A phenylalanine on a helix of the target, a SnoaL-like domain-containing protein from Atheliaceae, is the most distinctive feature of this site. Several hydrophobic side chains of the starting design, a 90-residue minibinder, gather around its ring.

Target sequence: MYSPTVRTRLELANAWMGTFNHWDLSGMLSYMTEAQDFLYSYMPASLGMAPKSRREFLHYSTFMKNVIPNLEISVISVYDSASSMGPVVAHVEGRAISTRTGALFYQEYMMLIYIRSERGQLKIHRVDEFADTRFVHEYFTAEKQHGRRAMATPVCSKL

Starting binder sequence: SDARLRRRARRALSSPLGSADFLFDEEDVELVIDRALARFRASSSSSSLSRRERLGEALVRSLAPNADPETYEIFHDFFAYGEPPRSFLR

Co-folded model of the target and the binder:
């Protein structure tokens, strides 16, 4: 499936964020540069989450699609930079129910989305995701512990 | 032989599970490998699939036995070939 044509930095950012609402993985990656320097970072650094290349982000997103397939992303507000070198900044909220634990997934993010022109098309080449550190720590601790228990059974269907 | 197969399975999982270390620790990785090797040994050698394709299938079925077709394709191709499906690369 071919993603819609986007003409502005704000259109690109909104379109990319929208791909998470149905886990449109091919659409999601279509807005991201294929260059080797693509980088997705998790902030603040104290979270300890490794940054991801484009392909690593696909791995991560595929896992998350299976943990929170019902994710709903709402863009609360979005701001462009005066300079094309600066990010689009978005205040975003996400909500879901974990298929693995039944836990409520809810947090707000500040997303810094860096865009450049690539062969006449705008592409995302870097994202800095500022997450809710307390929520992230608590949520994924519970998810990992549950995964360990699920893995102990002969057949685990709760990826 | 078993050691070689286990090393190959571990290499195939390293990048994808490294991307999801928030969901899995080292013990979980070894459990996935154990189950995958059991599935691989039980699979038919008369299949038209290569050994790495059969191992890739076993790894996906161990990790995500109820994966939808897209999830299966993405993980299988990463585990078998180290690359996502062609529709995701250019």
């Amino acid at each position: 499936m071919y993603s819609p044509t986007v003409r502005t930095r704000l259109e690109l950012a909104n379109a990319w964020m929208g791909t998470f609402n149905h886990w449109d993985l091919s659409g999601m990656l279509s807005y991201m540069t294929e260059a080797q320097d693509f980088l997705y970072s998790y902030m603040p650094a104290s979270l300890g989450m490794a940054p991801k290349s484009r392909r690593e982000f696909l791995h991560y997103s595929t896992f998350m699609k299976n943990v929170i397939p019902n994710l709903e992303i709402s863009v609360i507000s979005v701001y462009d930079s005066a300079s094309s070198m600066g990010p689009v900044v978005a205040h975003v909220e996400g909500r879901a129910i974990s298929t693995r634990t039944g836990a409520l997934f809810y947090q707000e993010y500040m997303m810094l989305i860096y865009i450049r022109s690539e062969r006449g098309q705008l592409k995302i080449h870097r994202v800095d995701e500022f997450a809710d550190t307390r929520f992230v720590h608590e949520y994924f601790t519970a998810e990992k512990q549950h995964g360990r228990r699920a893995m102990a059974t002969p057949v685990c269907s709760k990826l | 032989s078993d050691a070689r197969l286990r090393r190959r399975a571990r290499r195939a999982l390293s990048s994808p599970l490294g991307s999801a270390d928030f969901l899995f620790d080292e013990e979980d990785v070894e459990l996935v490998i154990d189950r995958a090797l059991a599935r691989f040994r039980a699979s038919s050698s008369s299949s038209s699939l290569s050994r790495r394709e059969r191992l890739g299938e076993a790894l996906v079925r161990s990790l995500a036995p109820n994966a939808d077709p897209e999830t299966y394709e993405i993980f299988h191709d990463f585990f078998a070939y180290g690359e996502p499906p062609r529709s995701f690369l250019r």

All structures and effects described here come from computational prediction, and none is measured. Each round mutates the baseline, meaning the best design so far, and is compared with it.

## Round 1: L23D

The loop mutation L23D gives a predicted loss. Binder Leu23 rests against target Phe140, whereas aspartate meets target Phe63 and forms a backbone hydrogen bond to target Arg100. The pose shifts, and binder Leu17 and Ala20 leave Phe63. A charge probably suits this aromatic patch poorly. The starting design remains the baseline.

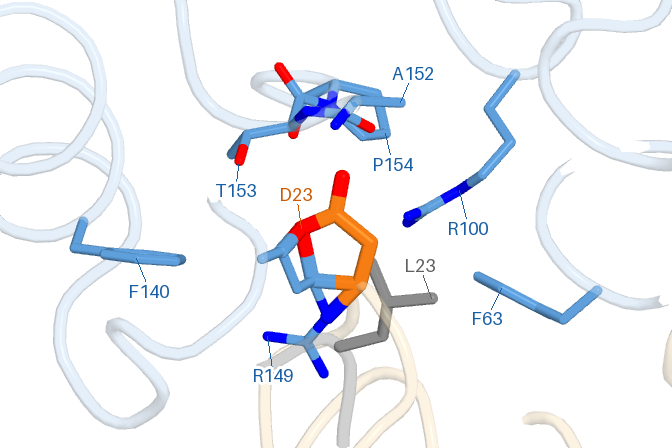
L23D near target Phe63, Arg100 and Phe140, with the old side chain gray, the new one orange and target residues blue. Throughout, dashed lines are the polar contacts of just the one model drawn; the text counts only contacts that most of the models share.

## Round 2: L63Q

With L63Q in helix 3, predicted binding is weaker. Binder Leu63 lies against target Phe63 and Leu159, but glutamine only grazes target Phe63 and Asn66. The polar amide appears to be a poor substitute for this hydrophobic contact, and leucine stays.

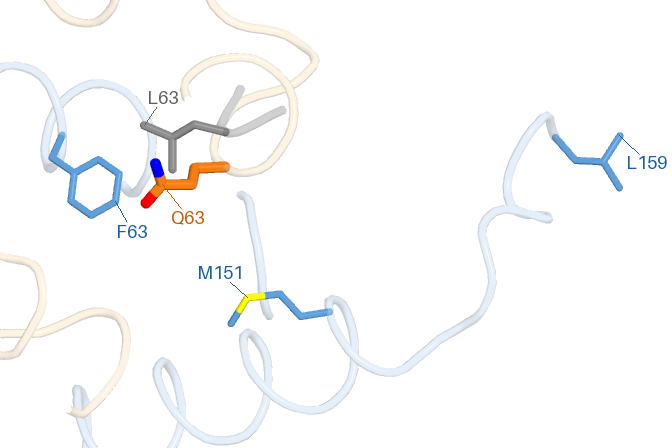
L63Q beside target Phe63, Met151 and Leu159.

## Round 3: D25W

D25W, in a loop, leaves predicted binding about the same and is not kept. Binder Asp25 forms a salt bridge with target Arg148, while tryptophan lies along target Lys144, Gln145 and Arg148. The added packing may offset the lost charge pair.

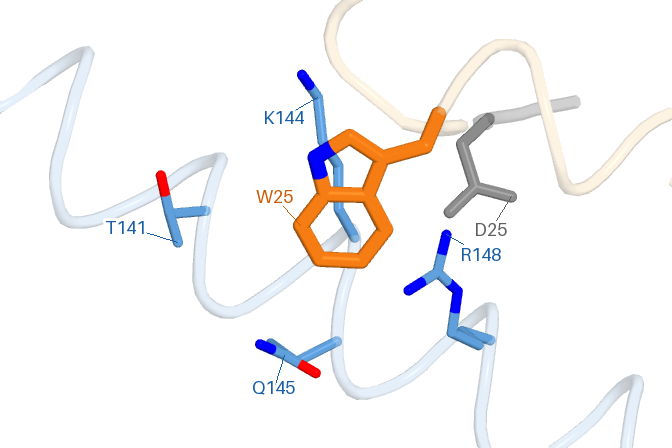
D25W with target Lys144, Gln145 and Arg148.

## Round 4: V32P

V32P in helix 2 produces a large predicted loss and is discarded. Binder Val32 contacts target Met151, but the variant cannot be placed reliably, so its contacts are unknown. Proline lacks a backbone amide hydrogen and plausibly disrupts the helix.

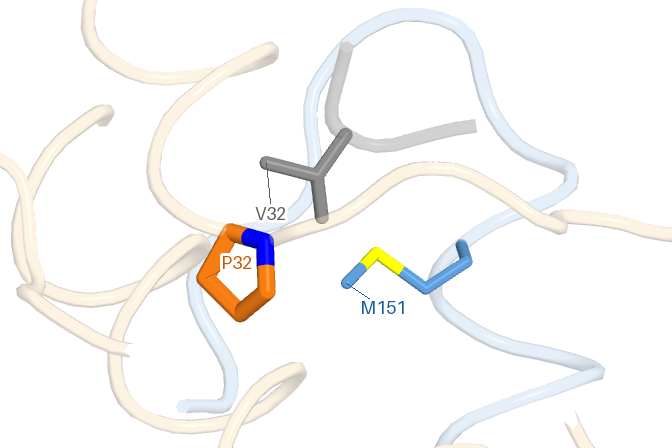
V32P, overlaid on the earlier design's pose, near target Met151.

## Round 5: S19L, A20S and F88L

Combining S19L in helix 1 with the loop mutations A20S and F88L is computed to be unfavorable. Binder Leu19 settles against target His59, which serine only brushed, while binder Ser20 gives up alanine's contact with target Phe63. Binder Leu88 still meets target Leu25, Ser26, Leu29 and Leu58, but loses the backbone hydrogen bond to target Arg54. The loss cannot be assigned to one mutation, and none is kept.

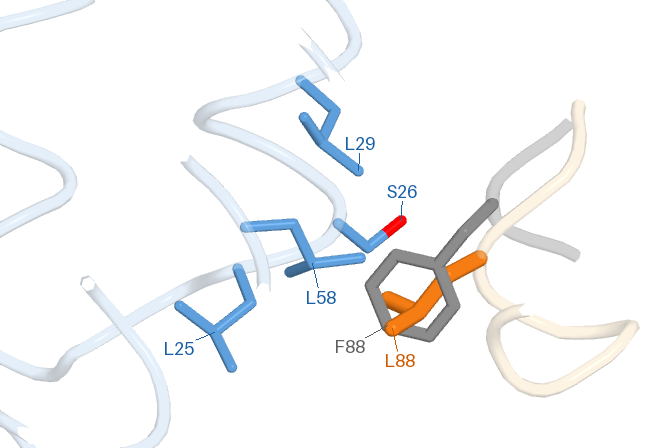
F88L among target Leu25, Ser26, Leu29 and Leu58.

## Round 6: L17M

The L17M variant, altered in helix 1, is predicted to bind more tightly and becomes the baseline. Binder Leu17 touches target Phe63, yet methionine has no consistent target partner, so its own contacts do not explain the gain. The benefit may be indirect: binder Asp21 gains a hydrogen bond to the backbone of target Ala50 and a salt bridge with target Lys52, and binder Phe22 reaches target Tyr42.

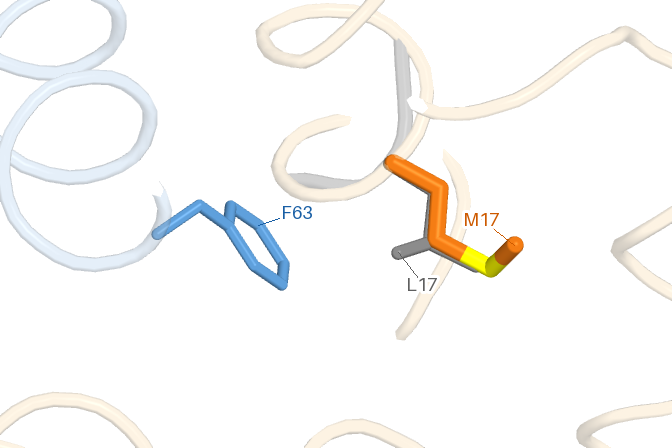
L17M with target Phe63.

## Round 7: T71I

For T71I in helix 4, the predicted effect is negative. Binder Thr71 contacts target Thr62 and hydrogen-bonds to target Asn66. Isoleucine touches target Thr62, Lys65 and Asn66 but has no hydroxyl for that bond. Binder Asp68 also loses its salt bridge with Lys65. These losses may account for the result in this background, and the baseline stands.

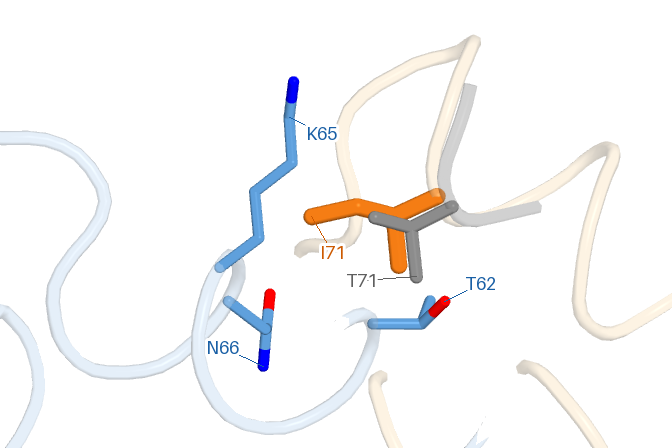
T71I facing target Thr62, Lys65 and Asn66.

## Round 8: E70R

E70R, also in helix 4, makes predicted binding far weaker and is dropped. Binder Glu70 pairs with target Lys65, so arginine would replace an attraction with like charges. Repulsion is a reasonable inference, although the variant yields no dependable pose to inspect.

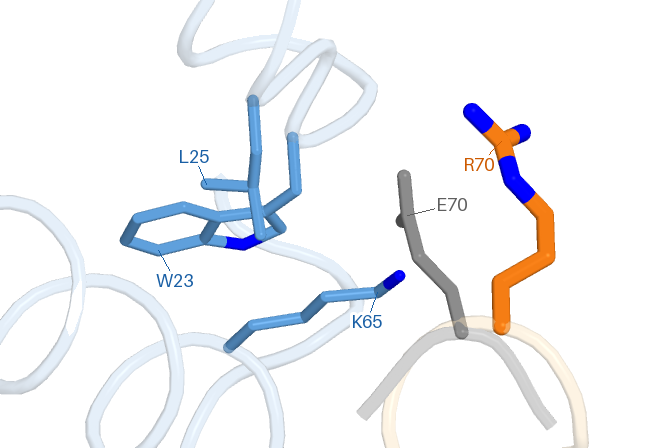
E70R, overlaid on the earlier design's pose, with target Trp23, Leu25 and Lys65.

## Round 9: P16L

P16L in helix 1 brings a predicted gain. Binder Pro16 contacts target His59, and leucine keeps that contact while extending to target Phe63. Fuller coverage of the ring is a likely contributor. Elsewhere, binder Phe22, Leu23 and Phe24 pick up target Met64, Glu143 and Lys158, respectively, while the contacts gained in round 6 disappear. The baseline now carries P16L and L17M.

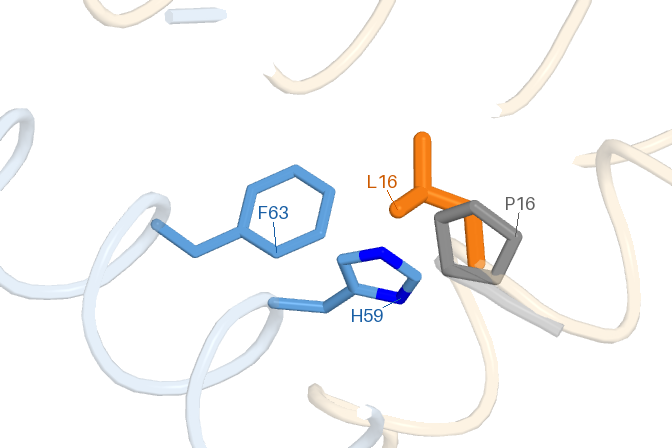
P16L beside target His59 and Phe63.

## Round 10: D21S

The loop mutation D21S is computed to be about neutral and is not adopted. Binder Ser21 retains aspartate's backbone hydrogen bond to target Lys144, an interaction that apparently does not need the carboxylate.

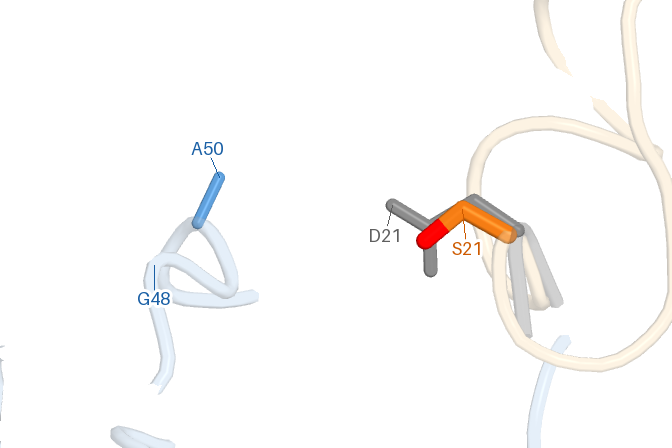
D21S near target Gly48 and Ala50.

## Round 11: T71I

On the baseline that includes P16L, T71I has little predicted effect. Isoleucine again trades the hydrogen bond to target Asn66 for packing, but this time binder Asp68 does not lose its salt bridge, and binder Asp21 regains target Ala50 and Lys52. The cost in round 7 therefore seems to depend on context. Threonine stays in the baseline.

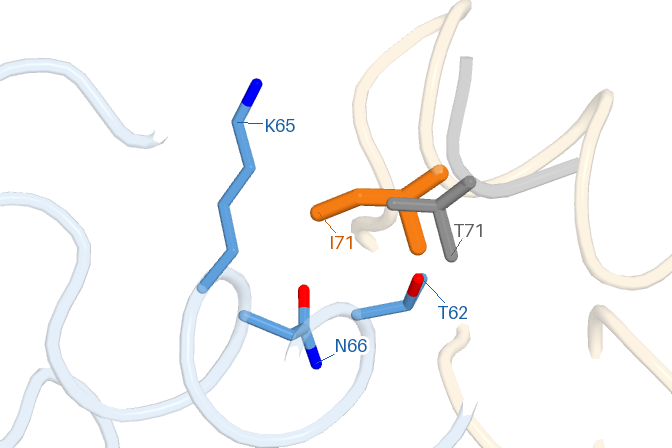
T71I with target Thr62, Lys65 and Asn66.

## Round 12: F75Y

F75Y in helix 4 is computed to be strongly unfavorable and is rejected. Binder Phe75 sits against target Thr62 and Phe63. Tyrosine preserves these contacts, adds target His59 and hydrogen-bonds to the backbone of His59 and Phe63, while binder Leu23 loses target Val67 and Glu143. The new bonds do not explain a loss, but burying a hydroxyl here may cost more than they return.

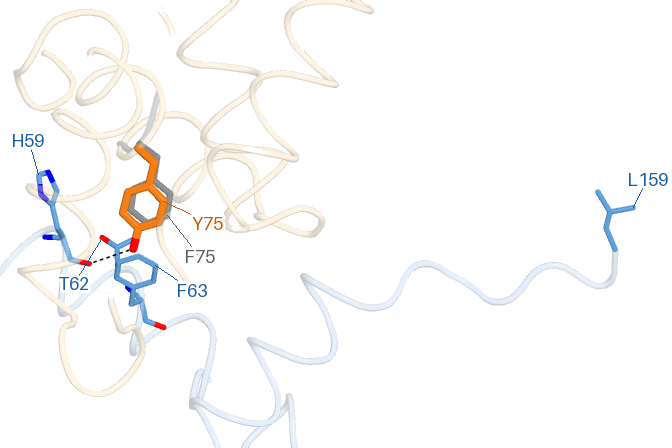
F75Y among target His59, Thr62, Phe63 and Leu159.

## Round 13: A38E, S62T and T71I

Together, A38E, S62T and T71I, in helices 2, 3 and 4, leave predicted binding essentially unchanged. Binder Ala38 and Ser62 have no stable target partners. Their replacements do: Glu38 meets target Pro154 and Val155, hydrogen-bonding to the latter's backbone, and binder Thr62 reaches target Met151. Binder Ile71 sits as before. The added contacts bring no net advantage, and the set is not retained.

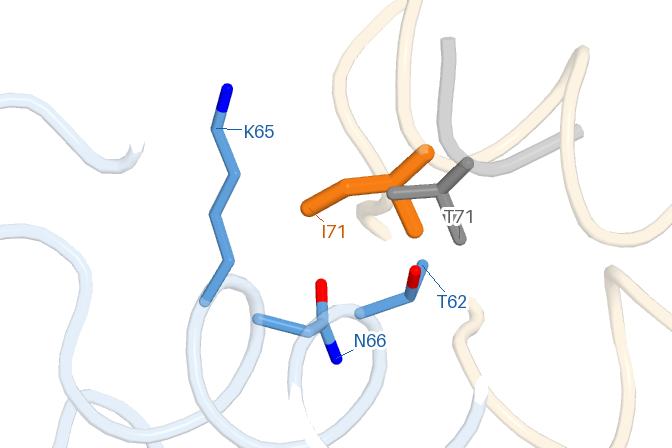
T71I alongside target Thr62, Lys65 and Asn66.

## Round 14: R35Q

R35Q in helix 2 gives neither a clear predicted gain nor a loss. Binder Arg35 lies against target Met151 and hydrogen-bonds to its backbone, whereas glutamine only skims it. These interactions appear dispensable, though the baseline keeps arginine.

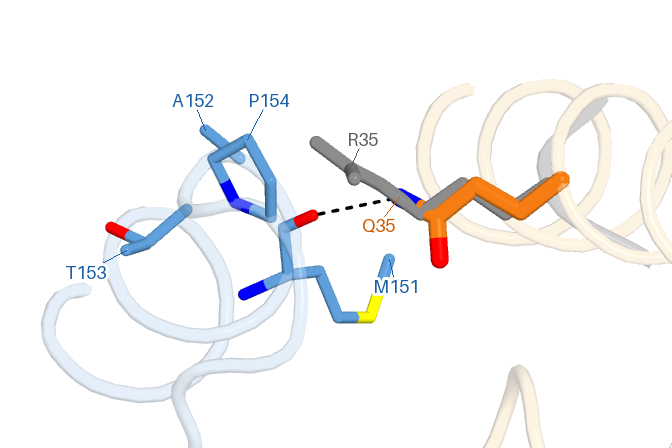
R35Q near target Met151, Ala152, Thr153 and Pro154.

## Round 15: L31I

The predicted effect of L31I, in helix 2, is negligible. Both side chains contact target Met151, suggesting that either hydrophobic shape serves. The baseline is unchanged.

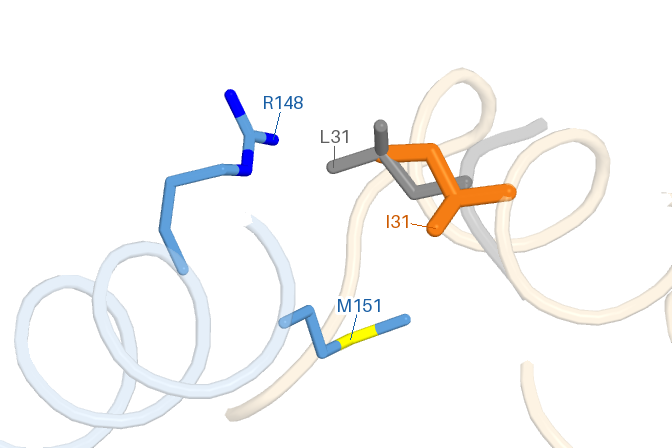
L31I with target Arg148 and Met151.

## Round 16: D25N

With the loop mutation D25N, predicted binding holds roughly steady. The salt bridge to target Arg148 gives way to a glancing contact. Taken with D25W, this suggests that the charge on binder Asp25 contributes little, even when no packing replaces it. The mutation is not carried forward.

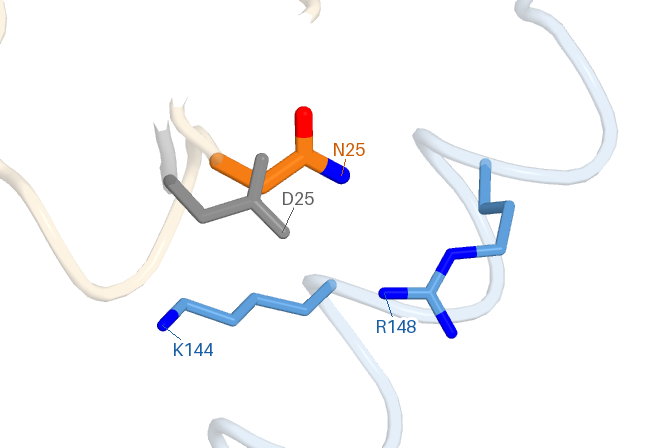
D25N beside target Lys144 and Arg148.

## Round 17: D28I

The D28I variant, altered in helix 2, is predicted to bind much more weakly. Binder Asp28 forms a salt bridge with target Lys158, while isoleucine instead leans on target Lys144 and Arg148. Removing an acid from among these basic side chains probably leaves their charge less well balanced. Aspartate stays.

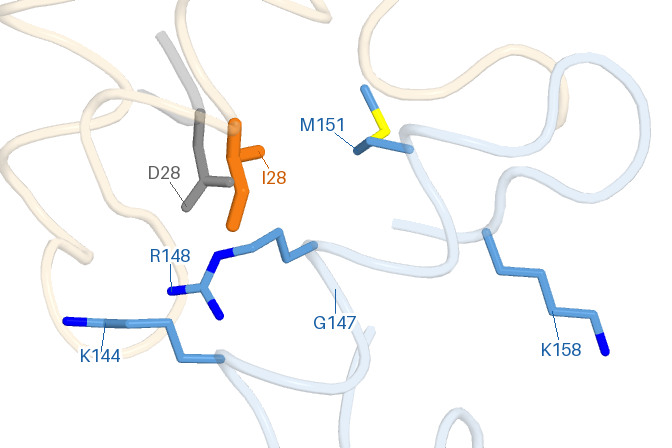
D28I among target Lys144, Arg148, Met151 and Lys158.

## Round 18: T71I, S87R and F88Y

T71I in helix 4, joined by the loop mutations S87R and F88Y, yields a predicted gain, and all three enter the baseline. Binder Tyr88 keeps phenylalanine's contacts with target Leu25, Ser26 and Leu58 and restores the starting design's backbone hydrogen bond to target Arg54. Binder Arg87 just grazes Ser26, where serine had no consistent contact, and binder Ile71 again meets target Thr62, Lys65 and Asn66. T71I alone is neutral on the same baseline, which points to S87R, F88Y or the combination without separating them.

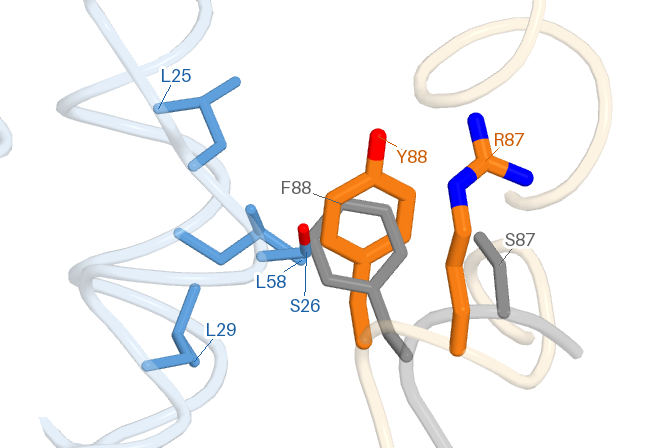
F88Y and S87R near target Leu25, Ser26, Leu29 and Leu58.

## Final design

The best design overall carries P16L, L17M, T71I, S87R and F88Y. Its predicted binding is far stronger than that of the starting design, and its interface is modelled with confidence.

Final binder sequence: SDARLRRRARRALSSLMGSADFLFDEEDVELVIDRALARFRASSSSSSLSRRERLGEALVRSLAPNADPEIYEIFHDFFAYGEPPRRYLR

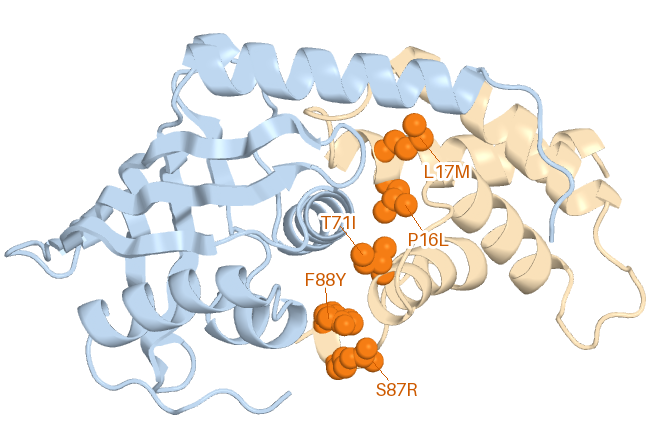
The final complex, with the target pale blue, the binder pale orange and side chains that differ from the start as orange spheres.

## What the target wants

The predictions favor a hydrophobic cluster around target Phe63, with leucine at binder positions 16, 23 and 63 and phenylalanine at 75. Methionine is preferred to leucine at binder position 17, perhaps indirectly. They also favor acids at binder positions 70 and 28: glutamate facing target Lys65, and aspartate near target Arg148 and Lys158. An aromatic residue at binder position 88 appears to suit the patch at target Leu25 and Leu58, although that evidence comes only from combined mutations.

Binder positions 21, 25, 31 and 35 tolerate the substitutions tried, while isoleucine at 71 depends on its background. The predictions argue against proline at position 32 in helix 2, against a hydrophobic residue at 28 or a positive charge at 70, and against added polar groups at 23, 63 or 75, even when new hydrogen bonds form.